Student: The target is a YchJ family protein from Thiomicrorhabdus indica, possibly just one domain of it: MNQLNNITIKHCPCHSGKSYEQCCRLFHLDFYQAQTAEDLMRSRFTAFAIGSINSENQKFFEQYLLQTWHPKTRPAEMQLDTSIEWINLKIKGRKDGKKRHHKGMVHFSAEFQDKLNPKNTGTLEEMSQFEKDSKGGWLYVEGEVIN

The starting design is a 74-residue minibinder: MLQFNNLDDVQEAVRALLAEVLAEHPGASQAEYYKLLKARIREADPGGDPVEAYYAKKFVKEYFRENGISPDAR

Where do they meet?

Tutor: On the target's strands and adjoining loops. Binder Leu7, Val51 and Tyr54 cover a largely hydrophobic patch that includes target Ile84, Trp86, Phe112 and Leu124. Around it, binder Lys38 pairs with target Glu144, while binder Asp49 sits near the like-charged target Asp81. All structures and binding changes here are computed, not measured.

Student: Each candidate mutates the incumbent, the best binder so far. What does Glu52→Leu do?

Tutor: It ranks better and becomes the incumbent. Neither side chain at this helix 3 position keeps steady contact with the target. Binder Tyr54 gains target Gly122 and binder Lys57 loses target Ile146, which hardly explains the gain. Leucine may help the helix itself.

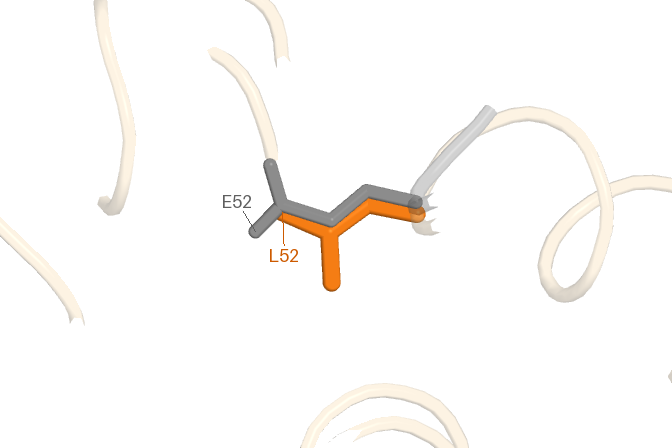
Glu52→Leu, with no target residue near enough to draw; close-ups show old side chains in gray, new ones in orange and target residues in blue. Here and below, any dashes link polar atoms that lie close in one sampled model; the text goes by what most predictions agree on, which may be fewer bonds.

Student: And Tyr54→His, on the same helix?

Tutor: The modelled interaction gets weaker, so tyrosine stays. It lies against target Phe112, Gly122, Thr123 and Leu124. The smaller histidine keeps Phe112 and hydrogen-bonds to the Thr123 backbone, but gives up the other packing. Binder Lys61 also loses its hydrogen bond to target Asn147. In this setting, the new bond apparently cannot repay those losses.

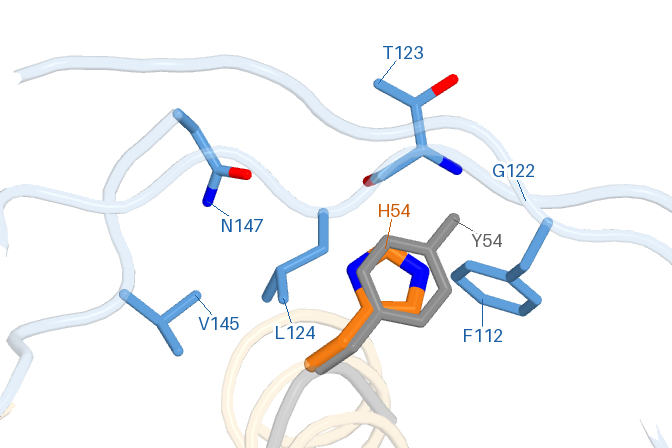
Tyr54→His among target Phe112, Gly122, Thr123 and Leu124.

Student: What about Asp45→Val, in the loop before helix 3?

Tutor: The ranking is about level, and the incumbent stays. Aspartate has no lasting target contact, and valine only grazes target Gln79. Binder Pro46 and Gly47 gain backbone hydrogen bonds to target Gln79 and Glu77, but binder Met1, Asp49 and Tyr54 lose some packing. These changes may cancel out.

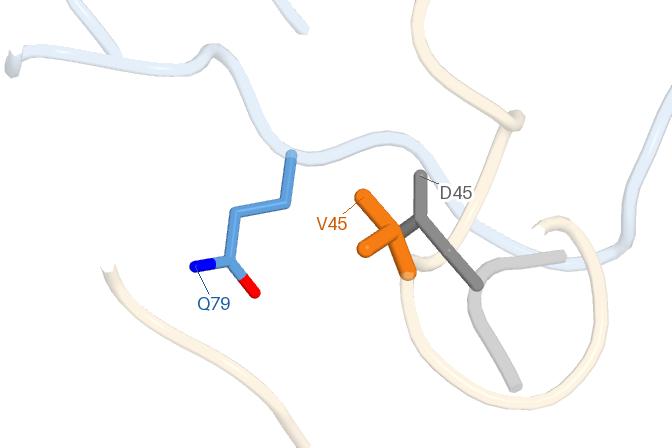
Asp45→Val beside target Gln79.

Student: How does Ala53→Glu fare?

Tutor: Its predicted effect is neutral, so it is not kept. Alanine, in helix 3, brushes target Val145, and glutamate brushes Gly143 as well. There seems to be room for a longer side chain, but it finds no firm partner.

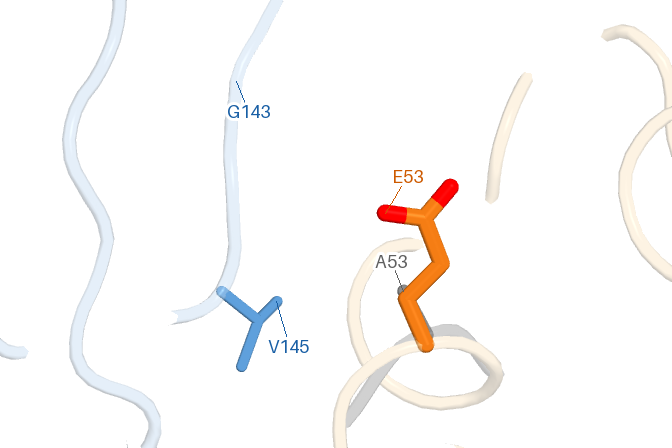
Ala53→Glu near target Gly143 and Val145.

Student: Pro46→Ala?

Tutor: That is predicted to weaken binding greatly, and proline stays. This loop residue makes only glancing contact with target Pro75, yet the alanine variant cannot be placed reliably on the target. Proline restricts the backbone, so it may hold the loop in a shape the interface needs.

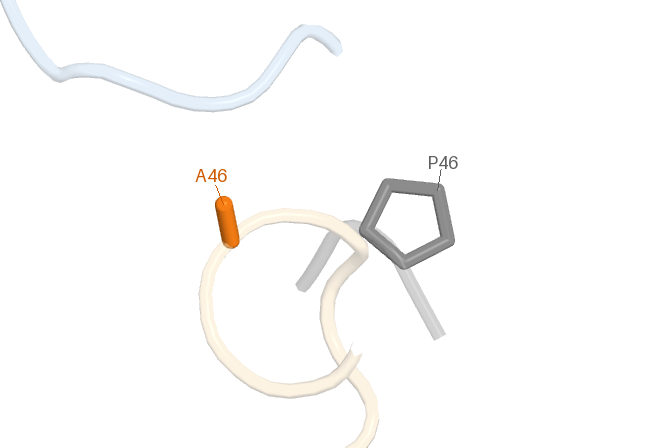
Pro46→Ala overlaid on the incumbent's pose, with no target residue near enough to draw.

Student: What about Asp9→Glu + Gln11→Glu, in helix 1?

Tutor: The modelled interaction is essentially unchanged, as is the incumbent. Position 9 has no persistent target contact either way, and position 11 loses only a faint touch with target Asn120. Both seem peripheral.

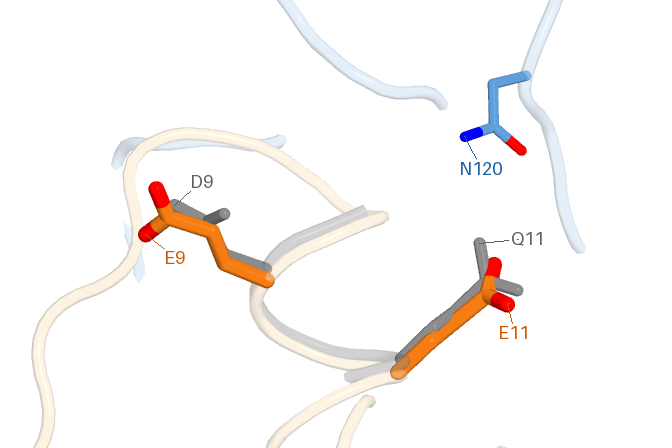
Asp9→Glu + Gln11→Glu, with target Asn120.

Student: And Gln11→Leu + Pro46→Ala?

Tutor: The pair ranks far worse and is dropped. The original residues only skim target Asn120 and Pro75, respectively, and the variant has no dependable binding arrangement. Pro46→Ala does this alone, so we learn little about leucine at 11.

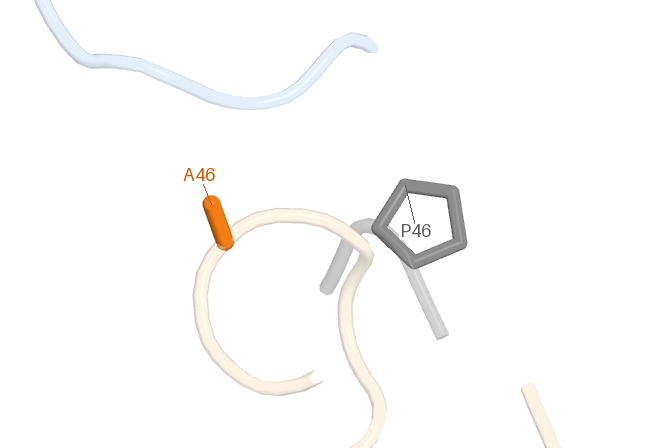
Pro46→Ala from this pair, overlaid on the incumbent's pose, with no target residue near enough to draw.

Student: What happens with Gly47→Ala + Tyr54→His?

Tutor: The predicted effect is strongly negative, so neither is kept. Alanine presses against target Pro75 and Met78, which the loop glycine only brushes. Histidine keeps target Phe112 and hydrogen-bonds to Asn147, but leaves Gly122, Thr123 and Leu124. Binder Pro50 shifts from target Phe48 and Trp86 to Leu124. Histidine alone costs less, so the added methyl group may distort the loop.

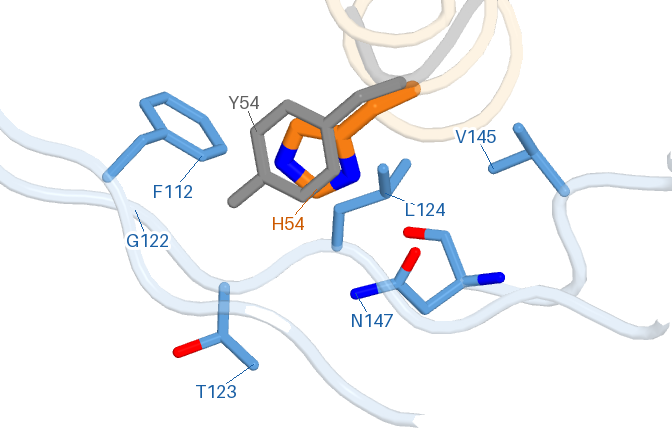
Tyr54→His from this pair, with target Phe112, Leu124 and Asn147.

Student: Tyr54→Trp + Tyr55→Leu?

Tutor: The modelled interaction gets much weaker, and both tyrosines stay. Tryptophan retains most of the old packing and hydrogen-bonds to the backbone of target Thr123. Leucine loses Tyr55's light contact with target Phe112 and Asn120, and binder Lys61 no longer bonds to target Asn147. These modest changes don't clearly explain so large a drop, nor single out either mutation.

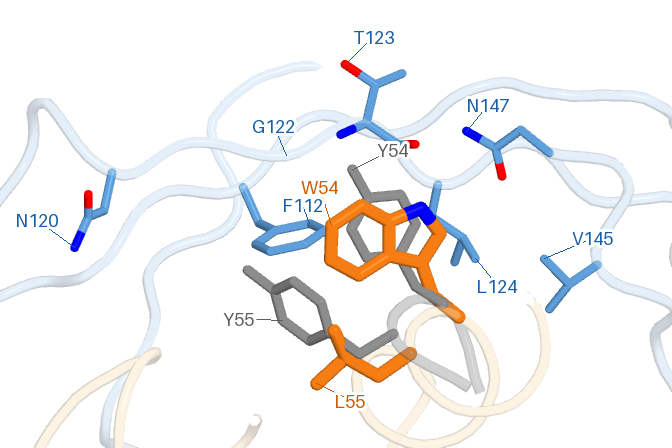
Tyr54→Trp + Tyr55→Leu, with target Phe112, Asn120, Thr123 and Leu124.

Student: What does Met1→Gln + Leu7→His give?

Tutor: A far worse ranking, so the incumbent stands. Met1 lies along target Glu77, Met78 and Gln79. Leu7, in helix 1, nestles among target Ile84, Phe112, Asp114 and Asn120. With both replaced, the placement becomes uncertain. A polar ring plausibly suits Leu7's partly greasy niche poorly, though Gln1 may contribute.

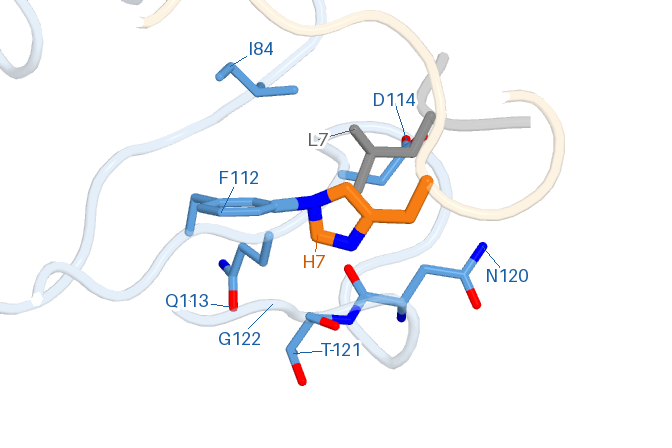
Leu7→His among target Ile84, Phe112, Asp114 and Asn120.

Student: And Val10→Arg + Ala53→Glu?

Tutor: This is predicted to strengthen binding, and both mutations enter the incumbent. Valine, in helix 1, scarcely reaches target Asp81. Arginine forms a salt bridge with it, hydrogen-bonds to target Ser83 and rests against Ile84. Binder Phe4 and Asp8 gain hydrogen bonds to target Ser83 and Asn120, although binder Pro50 leaves target Phe48 and Trp86. Glu53 only grazes target Val145 and is neutral alone, so arginine is the likelier cause.

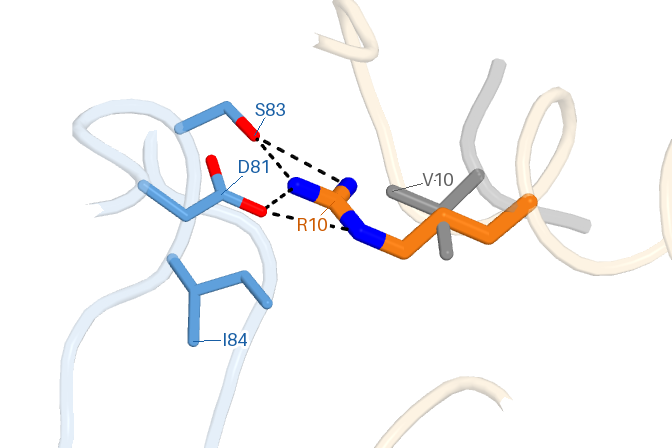
Val10→Arg with target Asp81, Ser83 and Ile84.

Student: How about Met1→Phe + Tyr54→Phe?

Tutor: Predicted binding falls sharply, and the candidate is set aside. In the incumbent, Met1 contacts target Glu77 and Gln79, and Tyr54 contacts target Phe112, Thr123, Leu124 and Asn147. The variant has no trustworthy placement, so we cannot tell whether the new ring at 1 or the missing hydroxyl at 54 matters more.

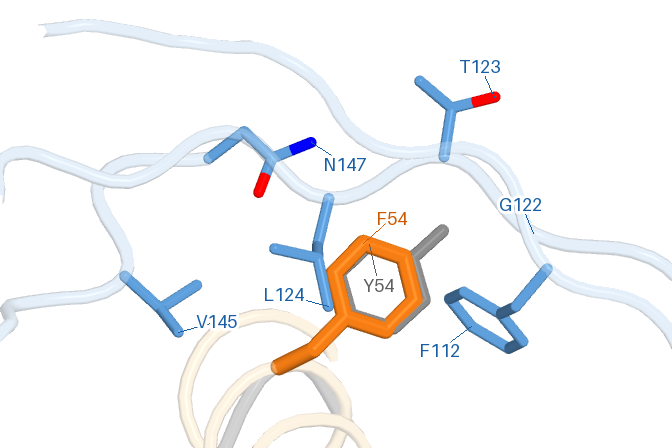
Tyr54→Phe overlaid on the incumbent's pose, with target Phe112, Thr123, Leu124 and Asn147.

Student: Phe4→Arg + Tyr55→Met?

Tutor: It ranks much worse and is discarded. Phe4, in the opening loop, bonds to target Ser83 through its backbone, while Tyr55 just brushes target Phe112. The variant's position on the target is unresolved. Neither ring does much at the interface, so perhaps one or both support the binder's own fold.

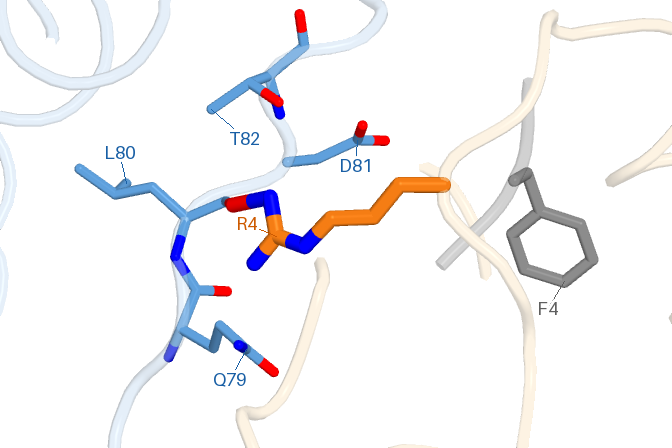
Phe4→Arg near target Gln79, Leu80, Asp81 and Thr82.

Student: What about Asp45→Val + Tyr54→His?

Tutor: The modelled interaction gets stronger, making this the incumbent. Position 45 has no stable target contact before or after. Histidine gives up target Phe112 and Thr123, keeps Leu124, and hydrogen-bonds to both the backbone and side chain of Asn147. Binder Pro50 also gains target Leu124.

Student: Yet on the earlier incumbent, valine is neutral and histidine ranks worse.

Tutor: So context seems to matter: Arg10 and Glu53 are now present. The Asn147 bonds cannot be the whole explanation, since they also appear alongside Gly47→Ala. Neither mutation can take the credit alone.

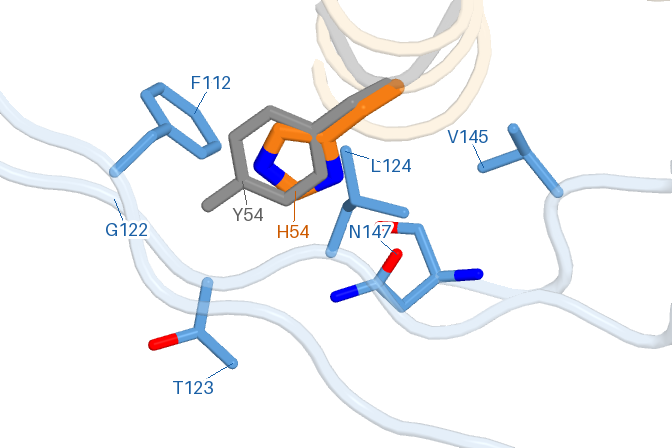
Tyr54→His from this pair, with target Phe112, Thr123, Leu124 and Asn147.

Student: What does Lys58→Phe do?

Tutor: Its predicted effect is heavily negative, so lysine stays. This helix 3 residue lightly touches target Asn147, whereas phenylalanine lies against target Asn120, with the binder docked differently. The hydrophobic ring may favor a poorer arrangement.

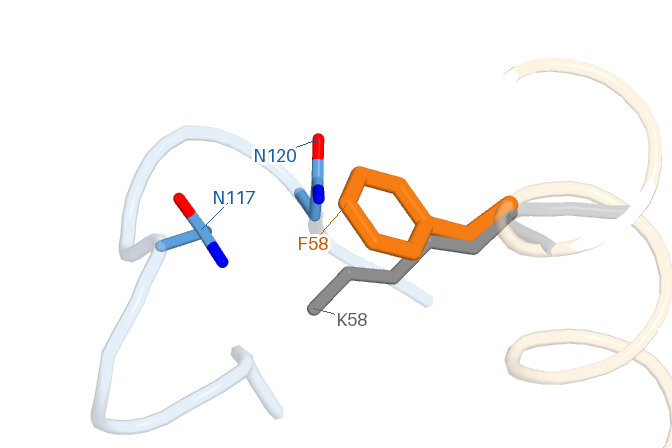
Lys58→Phe with target Asn117 and Asn120, the old binder overlaid on the new pose.

Student: And Arg42→Ile + Glu53→Lys?

Tutor: That ranks far worse and is not carried forward. Arg42, in helix 2, forms a salt bridge with target Glu142 and a hydrogen bond to the Gly143 backbone; isoleucine makes neither. Lys53 keeps target Val145 and gains a salt bridge with target Glu126, but binder Pro50 and His54 both lose target Leu124. Removing arginine from this acidic edge is a plausible cause, though the pair doesn't isolate it.

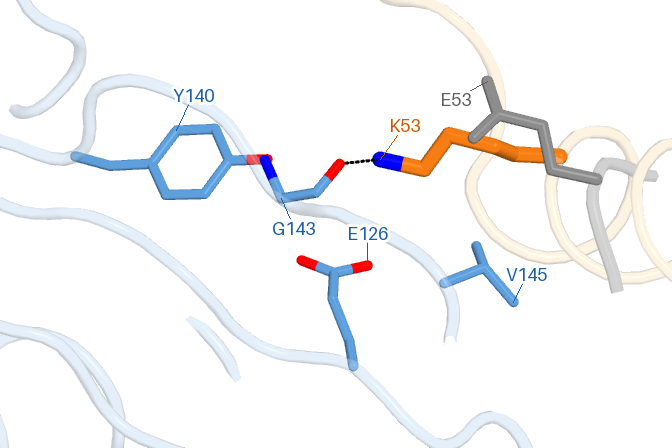
Glu53→Lys with target Glu126, Tyr140, Gly143 and Val145.

Student: Arg10→Leu + Lys58→Arg?

Tutor: Predicted binding hardly moves, and the incumbent stays. Leucine loses arginine's links to target Ser83 and Ile84 and only skims Asp81. Arg58 brushes target Asn147 as lysine does, while binder Tyr55 gains packing with target Phe112. The salt bridge at 10 therefore looks dispensable here, unless something else compensates.

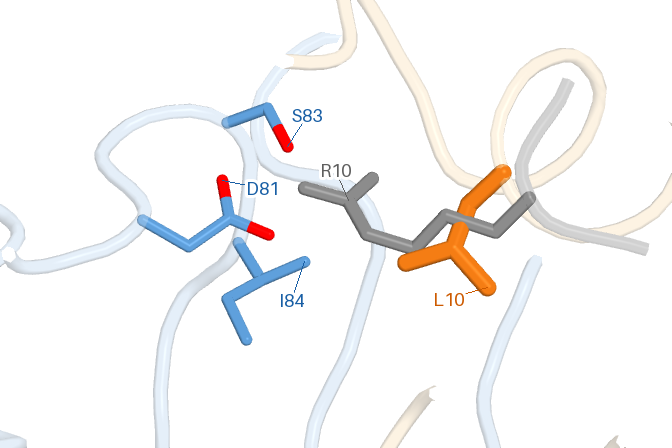
Arg10→Leu with target Asp81, Ser83 and Ile84.

Student: Which design is best overall?

Tutor: The one carrying Val10→Arg + Asp45→Val + Glu52→Leu + Ala53→Glu + Tyr54→His. It ranks far better than the start, and its predicted interface is confident: MLQFNNLDDRQEAVRALLAEVLAEHPGASQAEYYKLLKARIREAVPGGDPVLEHYAKKFVKEYFRENGISPDAR

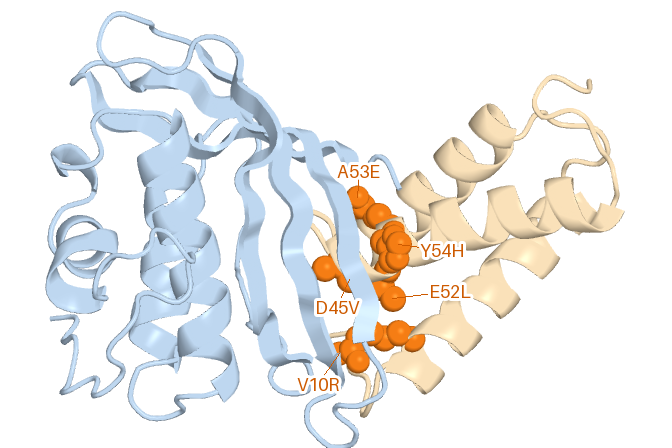
The final complex, with the target pale blue, the binder pale orange and side chains differing from the start as orange spheres.

Student: So what does this target want from a binder?

Tutor: The predictions favor hydrophobic side chains at the center: binder Leu7, Val51 and Pro50, covering target Ile84, Trp86, Phe112 and Leu124. Around them, they favor positive charges facing acidic residues, with binder Lys38 at target Glu144 and binder Arg42 at target Glu142. Binder Arg10 suits target Asp81 but may be replaceable. At binder position 54, they favor a ring against target Leu124, with histidine, which also bonds to target Asn147, preferred only in the later combination.

They argue against replacing binder Pro46 with alanine or Lys58 with phenylalanine. Less certainly, because those mutations come in pairs, they disfavor enlarging binder Gly47, making Leu7 polar, stripping Arg42 of its charge, or swapping out Met1, Phe4 or Tyr55. They also favor leucine at binder position 52, although it makes no steady contact with the target.